# Nanobody mutations against a bacterial CSD domain-containing protein

Target, a CSD domain-containing protein from Bacteria: MATGTITRIVKDRGFGFIQPEGATQEVFFHKSALESGSFDELAEGGTVEFDTEPDPRQPERSRAVRVRPRS

Starting binder, a nanobody numbered sequentially along the chain: QVQLVESGGGLVQAGGSLRLSCAASGRTSRLLEMGWFRQAPGKERESVAAIFLSNGGTHYADSVKGRFTISRDNSKNTVYLQMNSLKPEDTAVYYCAAVRGGVDRISEFLEYWGQGTQVTVSS

Modelled complex:
């Protein structure tokens, strides 16, 4: 489990990006990875908890899964 | 260096169906999402549907939910938009779009656009 900050959201396309704490690389997430809360209520700068999995299309990168906002 | 080629547009009667295709070629590594936008005369371009390429998750505009379905083939570099129960207000140029993750920071993504295909729905 990791914690990070939402750096960008593209609401009309259903995706965003997270900067994990203590990591150098951002991770991508799709709204389908949201475990709790509403994607439309997410904001850039918000804190989330999440897990990471290898991205099957880009093996050197991870994607965020089980994303949960922290209020 | 991603090229997007749309096909499948045309003239159809209200209540009819069309299926749009978009094939991506070139440097398709790091493609994150593909989708469809549309622009009617005198209106702003709007998002229609998108599909996340790694797991098939989708996003739809409210105006098309239940009528349009975005999908992809096994190659994962071609997406389709199945448009059912078409209405005259769906008349627009439909653009395929793709999102490629940034080289240094993935959030500095690049957007690629097709040339567009006309969909005309007659009453």
């Amino acid at each position: 489990m990791a914690t990070g900050t939402i750096t960008r959201i593209v609401k009309d396309r259903g995706f965003g990006f997270i900067q994990p704490e203590g990591a150098t690389q951002e991770v991508f997430f799709h709204k389908s990875a949201l475990e709790s809360g509403s994607f439309d209520e997410l904001a850039e700068g918000g804190t989330v908890e999440f897990d990471t999995e290898p991205d099957p299309r880009q093996p050197e990168r991870s994607r965020a899964v089980r994303v949960r906002p922290r209020s | 260096q991603v090229q997007l080629v749309e096909s499948g547009g045309g003239l159809v009667q209200a209540g009819g169906s069309l299926r749009l295709s978009c094939a991506a070629s070139g440097r398709t590594s790091r493609l994150l999402e593909m989708g469809w936008f549309r622009q009617a005369p005198g209106k702003e371009r709007e998002s229609v549907a998108a599909i996340f390429l790694s797991n098939g998750g989708t996003h739809y505009a409210d105006s098309v939910k239940g009528r349009f379905t975005i999908s992809r083939d096994n190659s994962k570099n071609t997406v389709y938009l199945q448009m059912n129960s078409l209405k005259p207000e769906d008349t627009a140029v439909y653009y395929c779009a793709a999102v490629r993750g940034g080289v240094d920071r993935i959030s500095e993504f690049l957007e690629y656009w097709g040339q567009g295909t006309q969909v005309t729905v007659s009453s």

The structures and the binding effects described here all come from computation; none of them has been measured.

## 1. Isoleucine 106 to alanine

Introduced into the binder, isoleucine 106 to alanine gives a predicted affinity that is severely compromised, so the starting design remains the parent sequence. Ile106 sits in CDR3, where its side chain lies against Phe17, Glu26 and Arg61 of the target. In the mutant, the model no longer places residue 106 with any confidence, and none of those contacts can be relied on. A likely reason is size: alanine keeps the nonpolar character but is too small to fill the space that isoleucine occupies between these target residues.

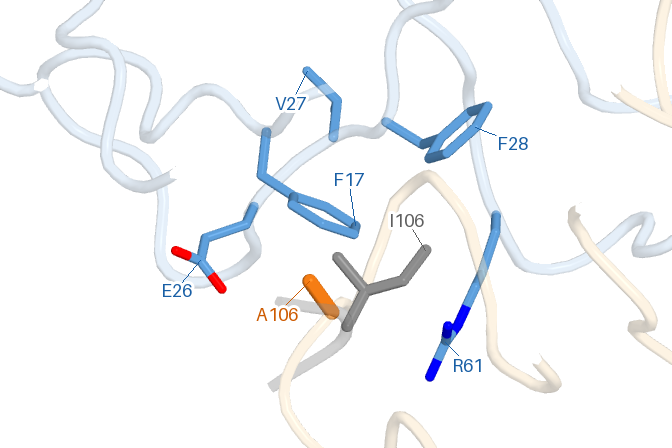
Isoleucine 106 to alanine, laid onto the parent's pose, with the old side chain in gray, the new one in orange and target residues Phe17, Glu26, Val27, Phe28 and Arg61 in blue. Only one of the repeated predictions is pictured each time, with dashes for its possible hydrogen bonds; the text goes by what most predictions agree on, which may be fewer bonds.

## 2. Glycine 101 to arginine

With glycine 101 to arginine, the predicted association of this binder with the target seems to deteriorate badly, and the mutation is not kept. Gly101, also in CDR3, has only a marginal contact with the target's Arg61 in the parent sequence. The mutant brings a long, positively charged side chain to this spot, and its position cannot be modelled reliably. The loss probably owes something to charge, since the new arginine arrives close to an arginine of the target and like charges repel.

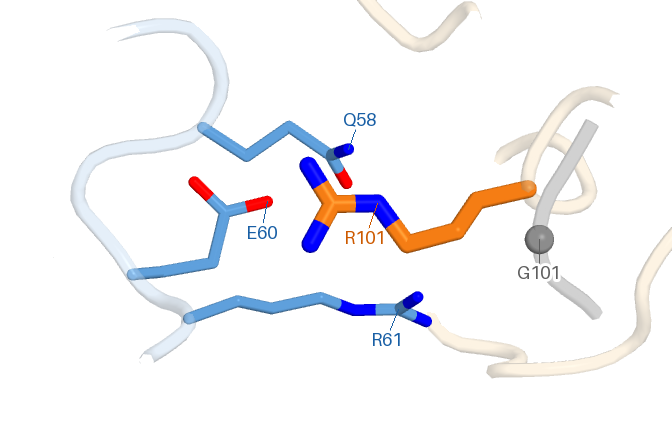
Glycine 101 to arginine, laid onto the parent's pose, with target residues Gln58, Glu60 and Arg61.

## 3. Leucine 53 to phenylalanine

Leucine 53 to phenylalanine vs. the parent sequence, in predicted binding: advantage to the parent, by a plain margin rather than a large one. The starting design therefore still stands. Leu53 is in CDR2 and rests against the target's Arg57. Phenylalanine is also nonpolar, but the model gives it no dependable position, so the contact with Arg57 cannot be counted on. The larger, flat ring may simply fit less well here than leucine does, though the contacts alone don't settle the point.

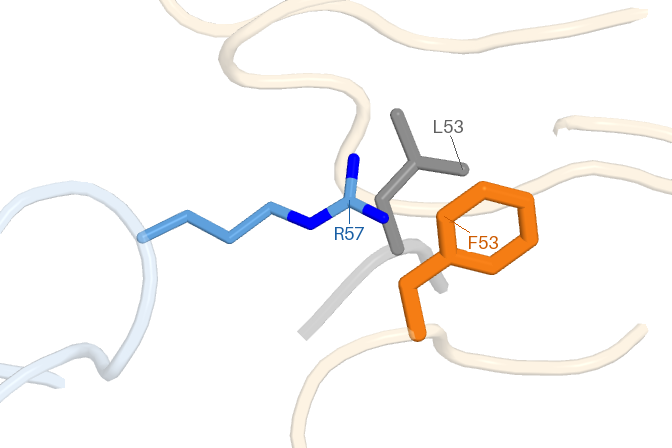
Leucine 53 to phenylalanine, with target residue Arg57.

## 4. Serine 107 to glutamate

Introduced into the binder, serine 107 to glutamate gives a predicted affinity that is heavily compromised, and the parent sequence is unchanged. Ser107 is a small CDR3 residue with several roles. Its backbone hydrogen-bonds to Arg8 and Glu26 of the target, its side chain forms a further hydrogen bond to Glu26, and it also packs against Phe17. In the mutant none of this is modelled with confidence. Charge offers a plausible explanation: glutamate puts a negative group where the parent has a neutral hydroxyl, right beside the target's own negative Glu26.

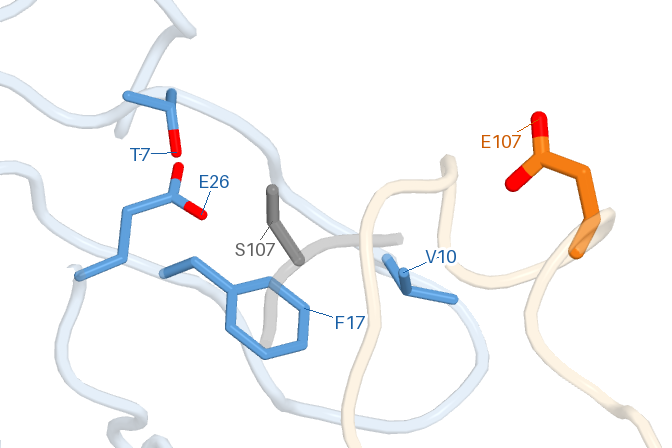
Serine 107 to glutamate, laid onto the parent's pose, with target residues Thr7, Val10, Phe17 and Glu26.

## 5. Serine 54 to glycine

With serine 54 to glycine, the association of this binder with the target is predicted to improve. The gain is plain, and the mutant becomes the new parent sequence. Ser54, in CDR2, packs against the target's Pro56 and hydrogen-bonds to its Arg63. Glycine has no side chain to do either, and keeps only a slight contact with Arg63.

The compensation appears at neighboring positions. The binder's Phe52 now packs against Arg63, and its Arg30 gains a hydrogen bond to the target's Gln58, while the backbone of Ser107 loses its hydrogen bond to Glu26. One reading is that removing the serine side chain gives Phe52 room to reach Arg63, which would outweigh the lost hydrogen bond.

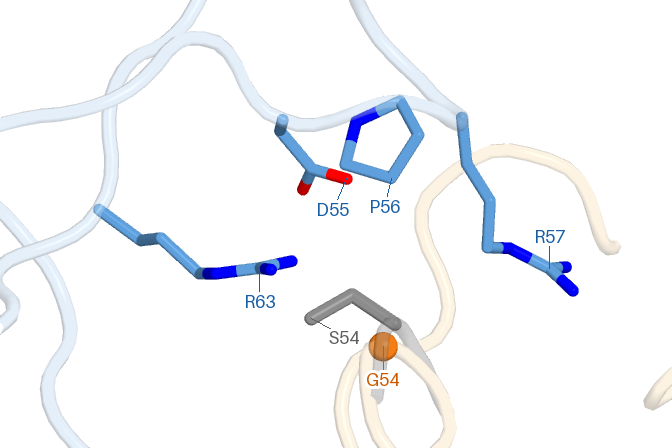
Serine 54 to glycine, with target residues Asp55, Pro56, Arg57 and Arg63.

## 6. Leucine 31 to phenylalanine

Leucine 31 to phenylalanine vs. the parent sequence, in predicted binding: a plain advantage to the parent, which now carries Gly54 and goes forward as it is. Leu31 lies in CDR1 at the margin of the interface, with light contact to Arg57 and Gln58 of the target. Phenylalanine keeps a light touch on Arg57 but loses the one on Gln58. Elsewhere, the backbone of Ser107 regains a hydrogen bond to Glu26, which ought to help if anything. The listed contacts therefore don't account for the decline.

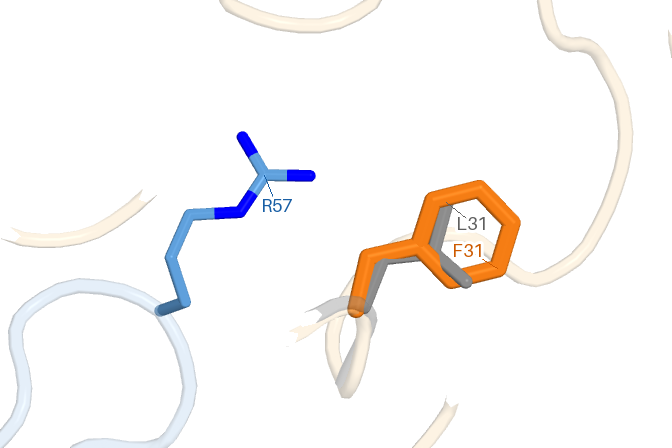
Leucine 31 to phenylalanine, with target residue Arg57.

## 7. Glutamate 111 to tyrosine

Introduced into the binder, glutamate 111 to tyrosine gives a predicted affinity that is greatly compromised, and the mutation is dropped. Glu111 is near the end of CDR3 and forms a salt bridge with the target's Arg13. Tyrosine carries no charge at neutral pH, so it cannot replace that salt bridge, and the model finds no trustworthy placement for it. The missing negative charge opposite Arg13 is the most likely cause of the loss.

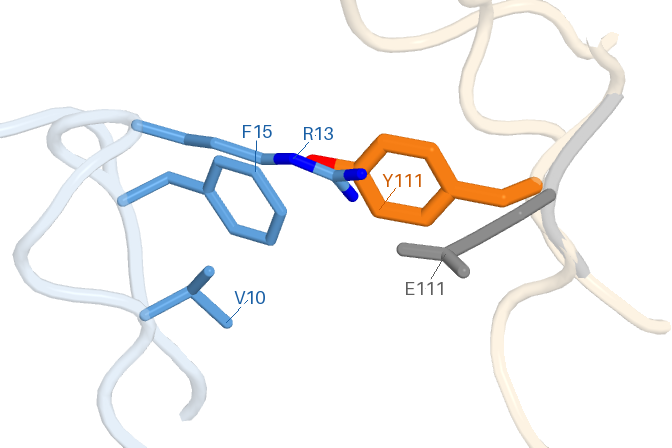
Glutamate 111 to tyrosine, laid onto the parent's pose, with target residues Val10, Arg13 and Phe15.

## 8. Arginine 30 to tryptophan

With arginine 30 to tryptophan, the predicted association of this binder with the target seems to hold at about the same level, so the parent sequence is retained. Arg30, in CDR1, has mixed surroundings. It hydrogen-bonds to and packs against the target's Gln58 and forms a salt bridge with Glu60, but its positive charge also sits close to Arg61.

Tryptophan keeps both interactions with Gln58 and adds packing against Arg61, while the salt bridge disappears. The neighboring Ser29 of the binder also gains a hydrogen bond to Gln58. The even result suggests a trade, in which aromatic packing and relief from like charge roughly make up for the lost salt bridge.

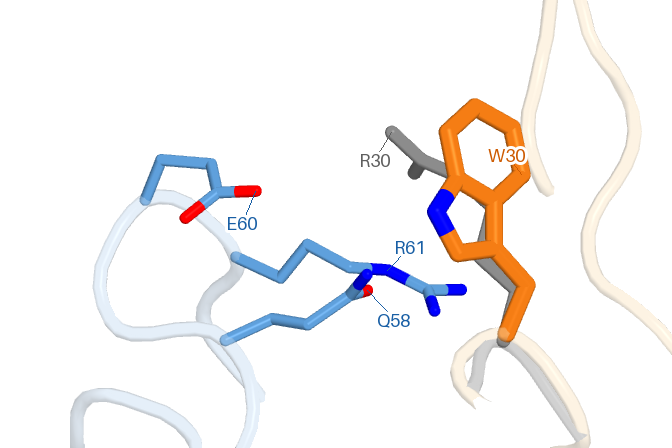
Arginine 30 to tryptophan, with target residues Gln58, Glu60 and Arg61.

## 9. Glycine 102 to phenylalanine

Glycine 102 to phenylalanine vs. the parent sequence, in predicted binding: a large advantage to the parent, which stays in place. Gly102 contributes to the interface through its backbone, which hydrogen-bonds to the target's Arg61 from within CDR3. Phenylalanine has a backbone too, but the mutant's residue 102 is not modelled confidently, and the hydrogen bond is no longer assured. The probable problem is bulk, because a large ring is added where the parent has no side chain at all.

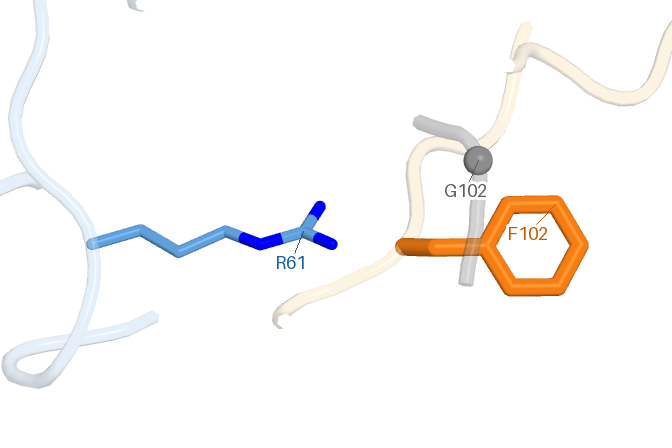
Glycine 102 to phenylalanine, laid onto the parent's pose, with target residue Arg61.

## 10. Isoleucine 106 to leucine

Introduced into the binder, isoleucine 106 to leucine gives a predicted affinity that is compromised, plainly but not drastically. The parent sequence keeps its isoleucine. In this parent, Ile106 packs against Phe17, Glu26, Val27 and Arg61 of the target. Leucine holds on to all of these except Arg61, and its backbone gains a hydrogen bond to Glu26.

Ser107 also picks up contacts, to Arg8 and Glu26. Against that, the binder's Arg30 loses its hydrogen bond to Gln58 and its salt bridge with Glu60, and the backbone of Gly102 lets go of Arg61. Leucine and isoleucine are equally greasy and equal in size, so the difference probably lies in the shape of the side chain.

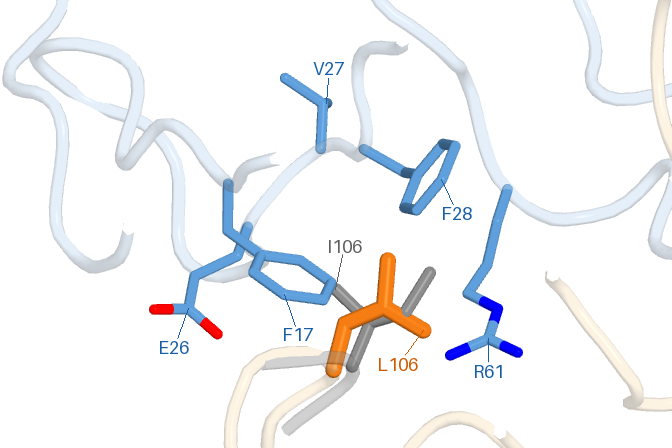
Isoleucine 106 to leucine, with target residues Phe17, Glu26, Val27, Phe28 and Arg61.

## 11. Arginine 105 to aspartate

With arginine 105 to aspartate, the predicted association of this binder with the target seems to deteriorate sharply, and the parent is kept. Arg105, in CDR3, forms a salt bridge with the target's Glu26. Aspartate reverses the charge, so a negative group would face another negative group, and the model offers no credible position for it. Repulsion in place of attraction is the natural inference.

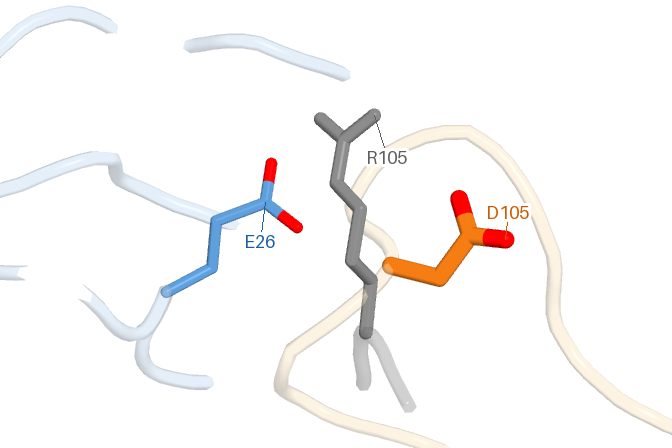
Arginine 105 to aspartate, laid onto the parent's pose, with target residue Glu26.

## 12. Glycine 102 to tyrosine

Glycine 102 to tyrosine vs. the parent sequence, in predicted binding: a large advantage to the parent, which is again unchanged. The role at stake is the backbone hydrogen bond from Gly102 to the target's Arg61, and with tyrosine it is no longer modelled dependably. Tyrosine is about as bulky as the phenylalanine tried here earlier, with an added hydroxyl. That polar group brings no visible rescue, which fits the idea that size is what this position cannot accept.

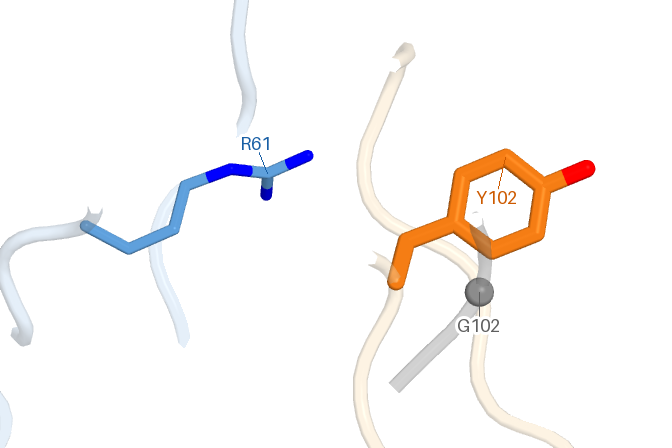
Glycine 102 to tyrosine, with target residue Arg61.

## 13. Isoleucine 106 to asparagine

Introduced into the binder, isoleucine 106 to asparagine gives a predicted affinity that is strongly compromised, and the mutation is not carried forward. The parent's isoleucine packs against Phe17, Glu26, Val27 and Arg61 of the target; the mutant's asparagine has no position the model can vouch for. Asparagine is not much smaller than isoleucine, but it is polar. It probably pays a price for sitting in a spot lined partly by the nonpolar Phe17 and Val27.

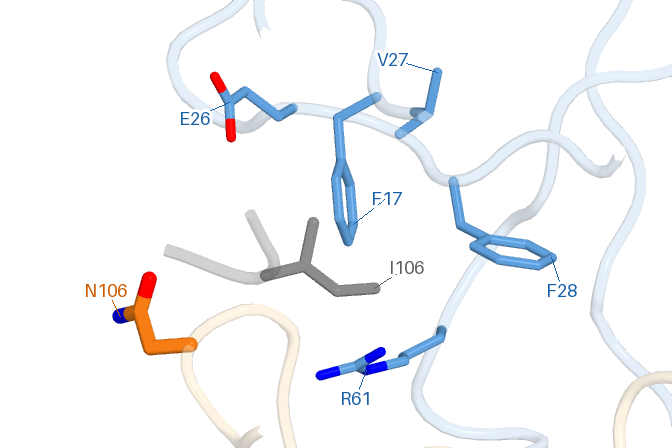
Isoleucine 106 to asparagine, with target residues Phe17, Glu26, Val27, Phe28 and Arg61.

## 14. Glutamate 33 to histidine

With glutamate 33 to histidine, the predicted association of this binder with the target seems to deteriorate by a wide margin, so the parent sequence stands. Glu33 is in CDR1 and packs against Arg13 and Phe15 of the target; in the starting design it also forms a salt bridge with Arg13. Histidine's placement is uncertain in the model. Its ring could in principle pack, but it lacks a negative charge to set against Arg13, and that is the likeliest reason for the loss.

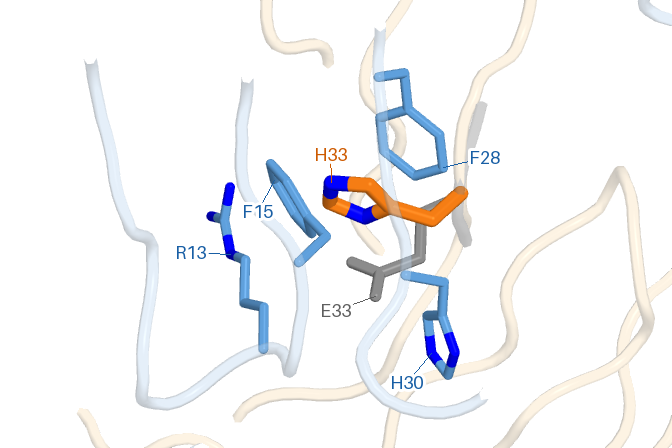
Glutamate 33 to histidine, laid onto the parent's pose, with target residues Arg13, Phe15, Phe28 and His30.

## 15. Leucine 31 to isoleucine

Leucine 31 to isoleucine vs. the parent sequence, in predicted binding: a tie, and the parent goes forward with its leucine. Isoleucine makes the same light contacts with Arg57 and Gln58 of the target as leucine does. The one recorded difference is nearby, where the binder's Arg30 loses its hydrogen bond to Gln58. The two side chains are alike in size and polarity, which probably explains why so little changes.

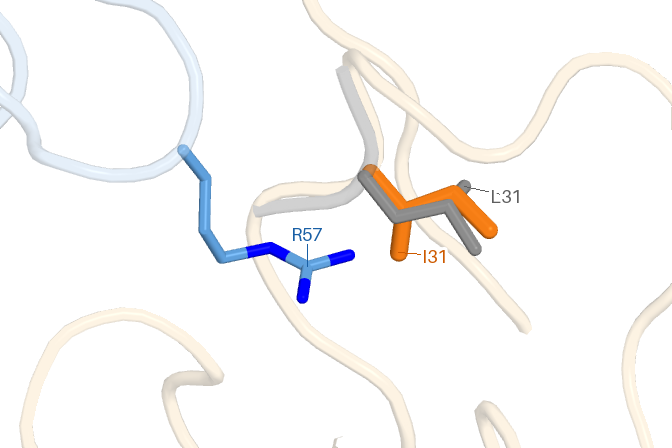
Leucine 31 to isoleucine, with target residue Arg57.

## 16. Serine 107 to alanine

Introduced into the binder, serine 107 to alanine gives a predicted affinity that is badly compromised, and the parent keeps its serine. Here Ser107 hydrogen-bonds to Arg8 through its backbone and to Glu26 through its side chain, and it packs against Phe17. Alanine is nearly the same size but has no hydroxyl, so the side-chain hydrogen bond to Glu26 cannot form. That loss is the likely cause, although the model is unsure of the residue's other contacts as well.

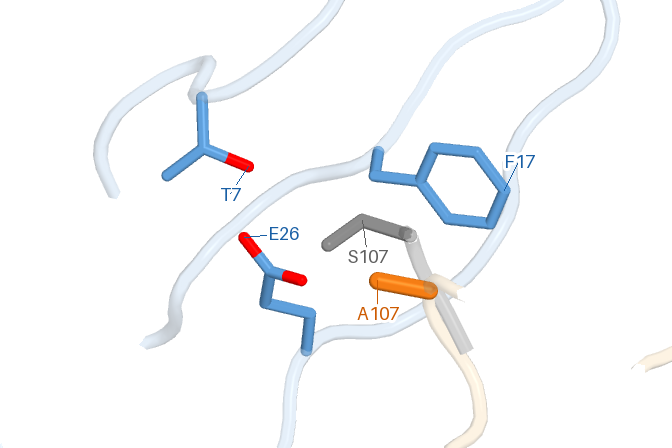
Serine 107 to alanine, with target residues Thr7, Phe17 and Glu26.

## 17. Phenylalanine 109 to leucine

With phenylalanine 109 to leucine, the predicted association of this binder with the target seems to deteriorate greatly, and the mutation is set aside. Phe109, in CDR3, packs against Arg8, Val10, Phe15 and Phe17, a largely nonpolar patch of the target. Leucine is nonpolar too, yet its contacts are not modelled with confidence. It is smaller and has no aromatic ring, so it probably covers this patch less completely.

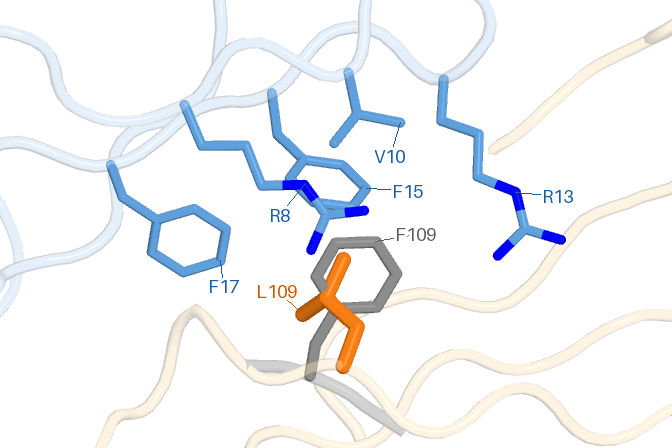
Phenylalanine 109 to leucine, with target residues Arg8, Val10, Arg13, Phe15 and Phe17.

## 18. Phenylalanine 52 to tyrosine

Phenylalanine 52 to tyrosine vs. the parent sequence, in predicted binding: a large advantage to the mutant, which becomes the new parent. Phe52, in CDR2, packs against Phe28, His30 and Arg63 of the target. Tyrosine keeps the packing on Phe28 and His30, and now hydrogen-bonds to Arg63.

CDR1 shifts as well. The backbones of Ser29 and Leu31 gain hydrogen bonds to the target's Arg57, and Leu32 packs against Gln58, while Arg30 loses its hydrogen bond to Gln58. The simplest inference is that tyrosine keeps the aromatic ring and adds a hydroxyl, which gives the polar Arg63 a partner.

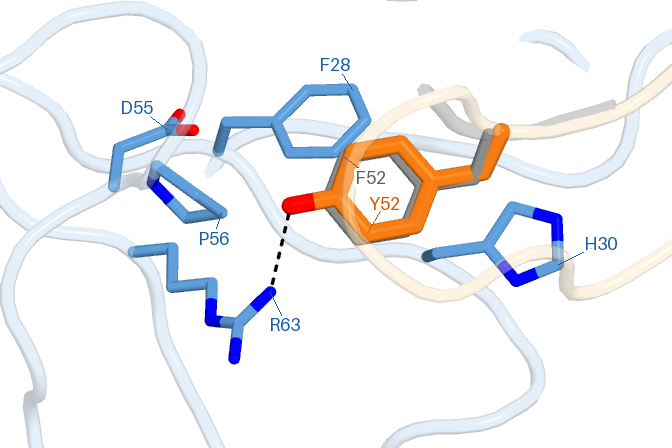
Phenylalanine 52 to tyrosine, with target residues Phe28, His30, Asp55, Pro56 and Arg63.

## The final design

The best design overall is the starting nanobody with serine 54 to glycine and phenylalanine 52 to tyrosine. It is predicted to bind far better than the start, and its interface is modelled with confidence.

Final binder: QVQLVESGGGLVQAGGSLRLSCAASGRTSRLLEMGWFRQAPGKERESVAAIYLGNGGTHYADSVKGRFTISRDNSKNTVYLQMNSLKPEDTAVYYCAAVRGGVDRISEFLEYWGQGTQVTVSS

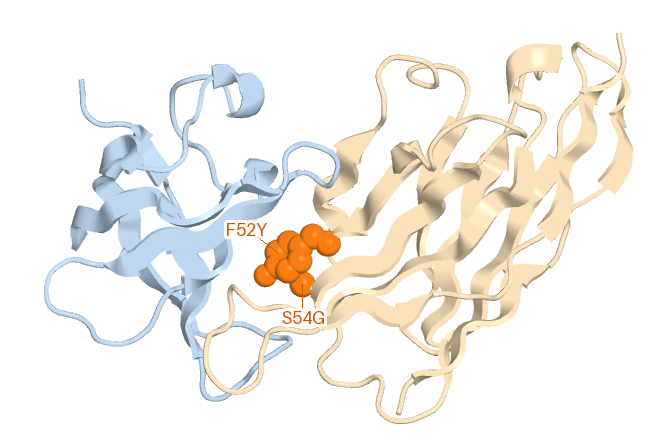
The whole final complex, with the target in pale blue, the binder in pale orange and the side chains that differ from the start as orange spheres.

## What this target wants from a binder

The predictions favor a binder whose CDR3 is left largely alone. Position 106 needs isoleucine itself: alanine, leucine and asparagine all lose, leucine least. Position 109 favors phenylalanine over leucine against the target's nonpolar patch. Position 107 calls for a small side chain with a hydroxyl beside Glu26, since neither alanine nor glutamate serves. Glycine is best kept at 102, where both large aromatics fail, and also at 101, where only arginine has been tried.

Charge should complement the target. Negative residues at binder positions 33 and 111 suit Arg13, and a positive one at 105 suits Glu26. Removing or reversing these charges is predicted to be costly.

CDR2 is where the gains lie. An aromatic ring with a hydroxyl at position 52 meets Phe28, His30 and Arg63, and glycine at 54 is preferred to serine. Tyrosine 52 has been tried only with Gly54 in place, so its value beside Ser54 is unknown. Leucine at 53 is favored over phenylalanine.

The edge of CDR1 is more tolerant. Position 30 accepts arginine or tryptophan, and position 31 accepts leucine or isoleucine but not phenylalanine, for reasons the contacts leave open. What to avoid, above all, is bulk at the CDR3 glycines, like charge near Glu26 or Arg61, and the loss of a negative charge facing Arg13.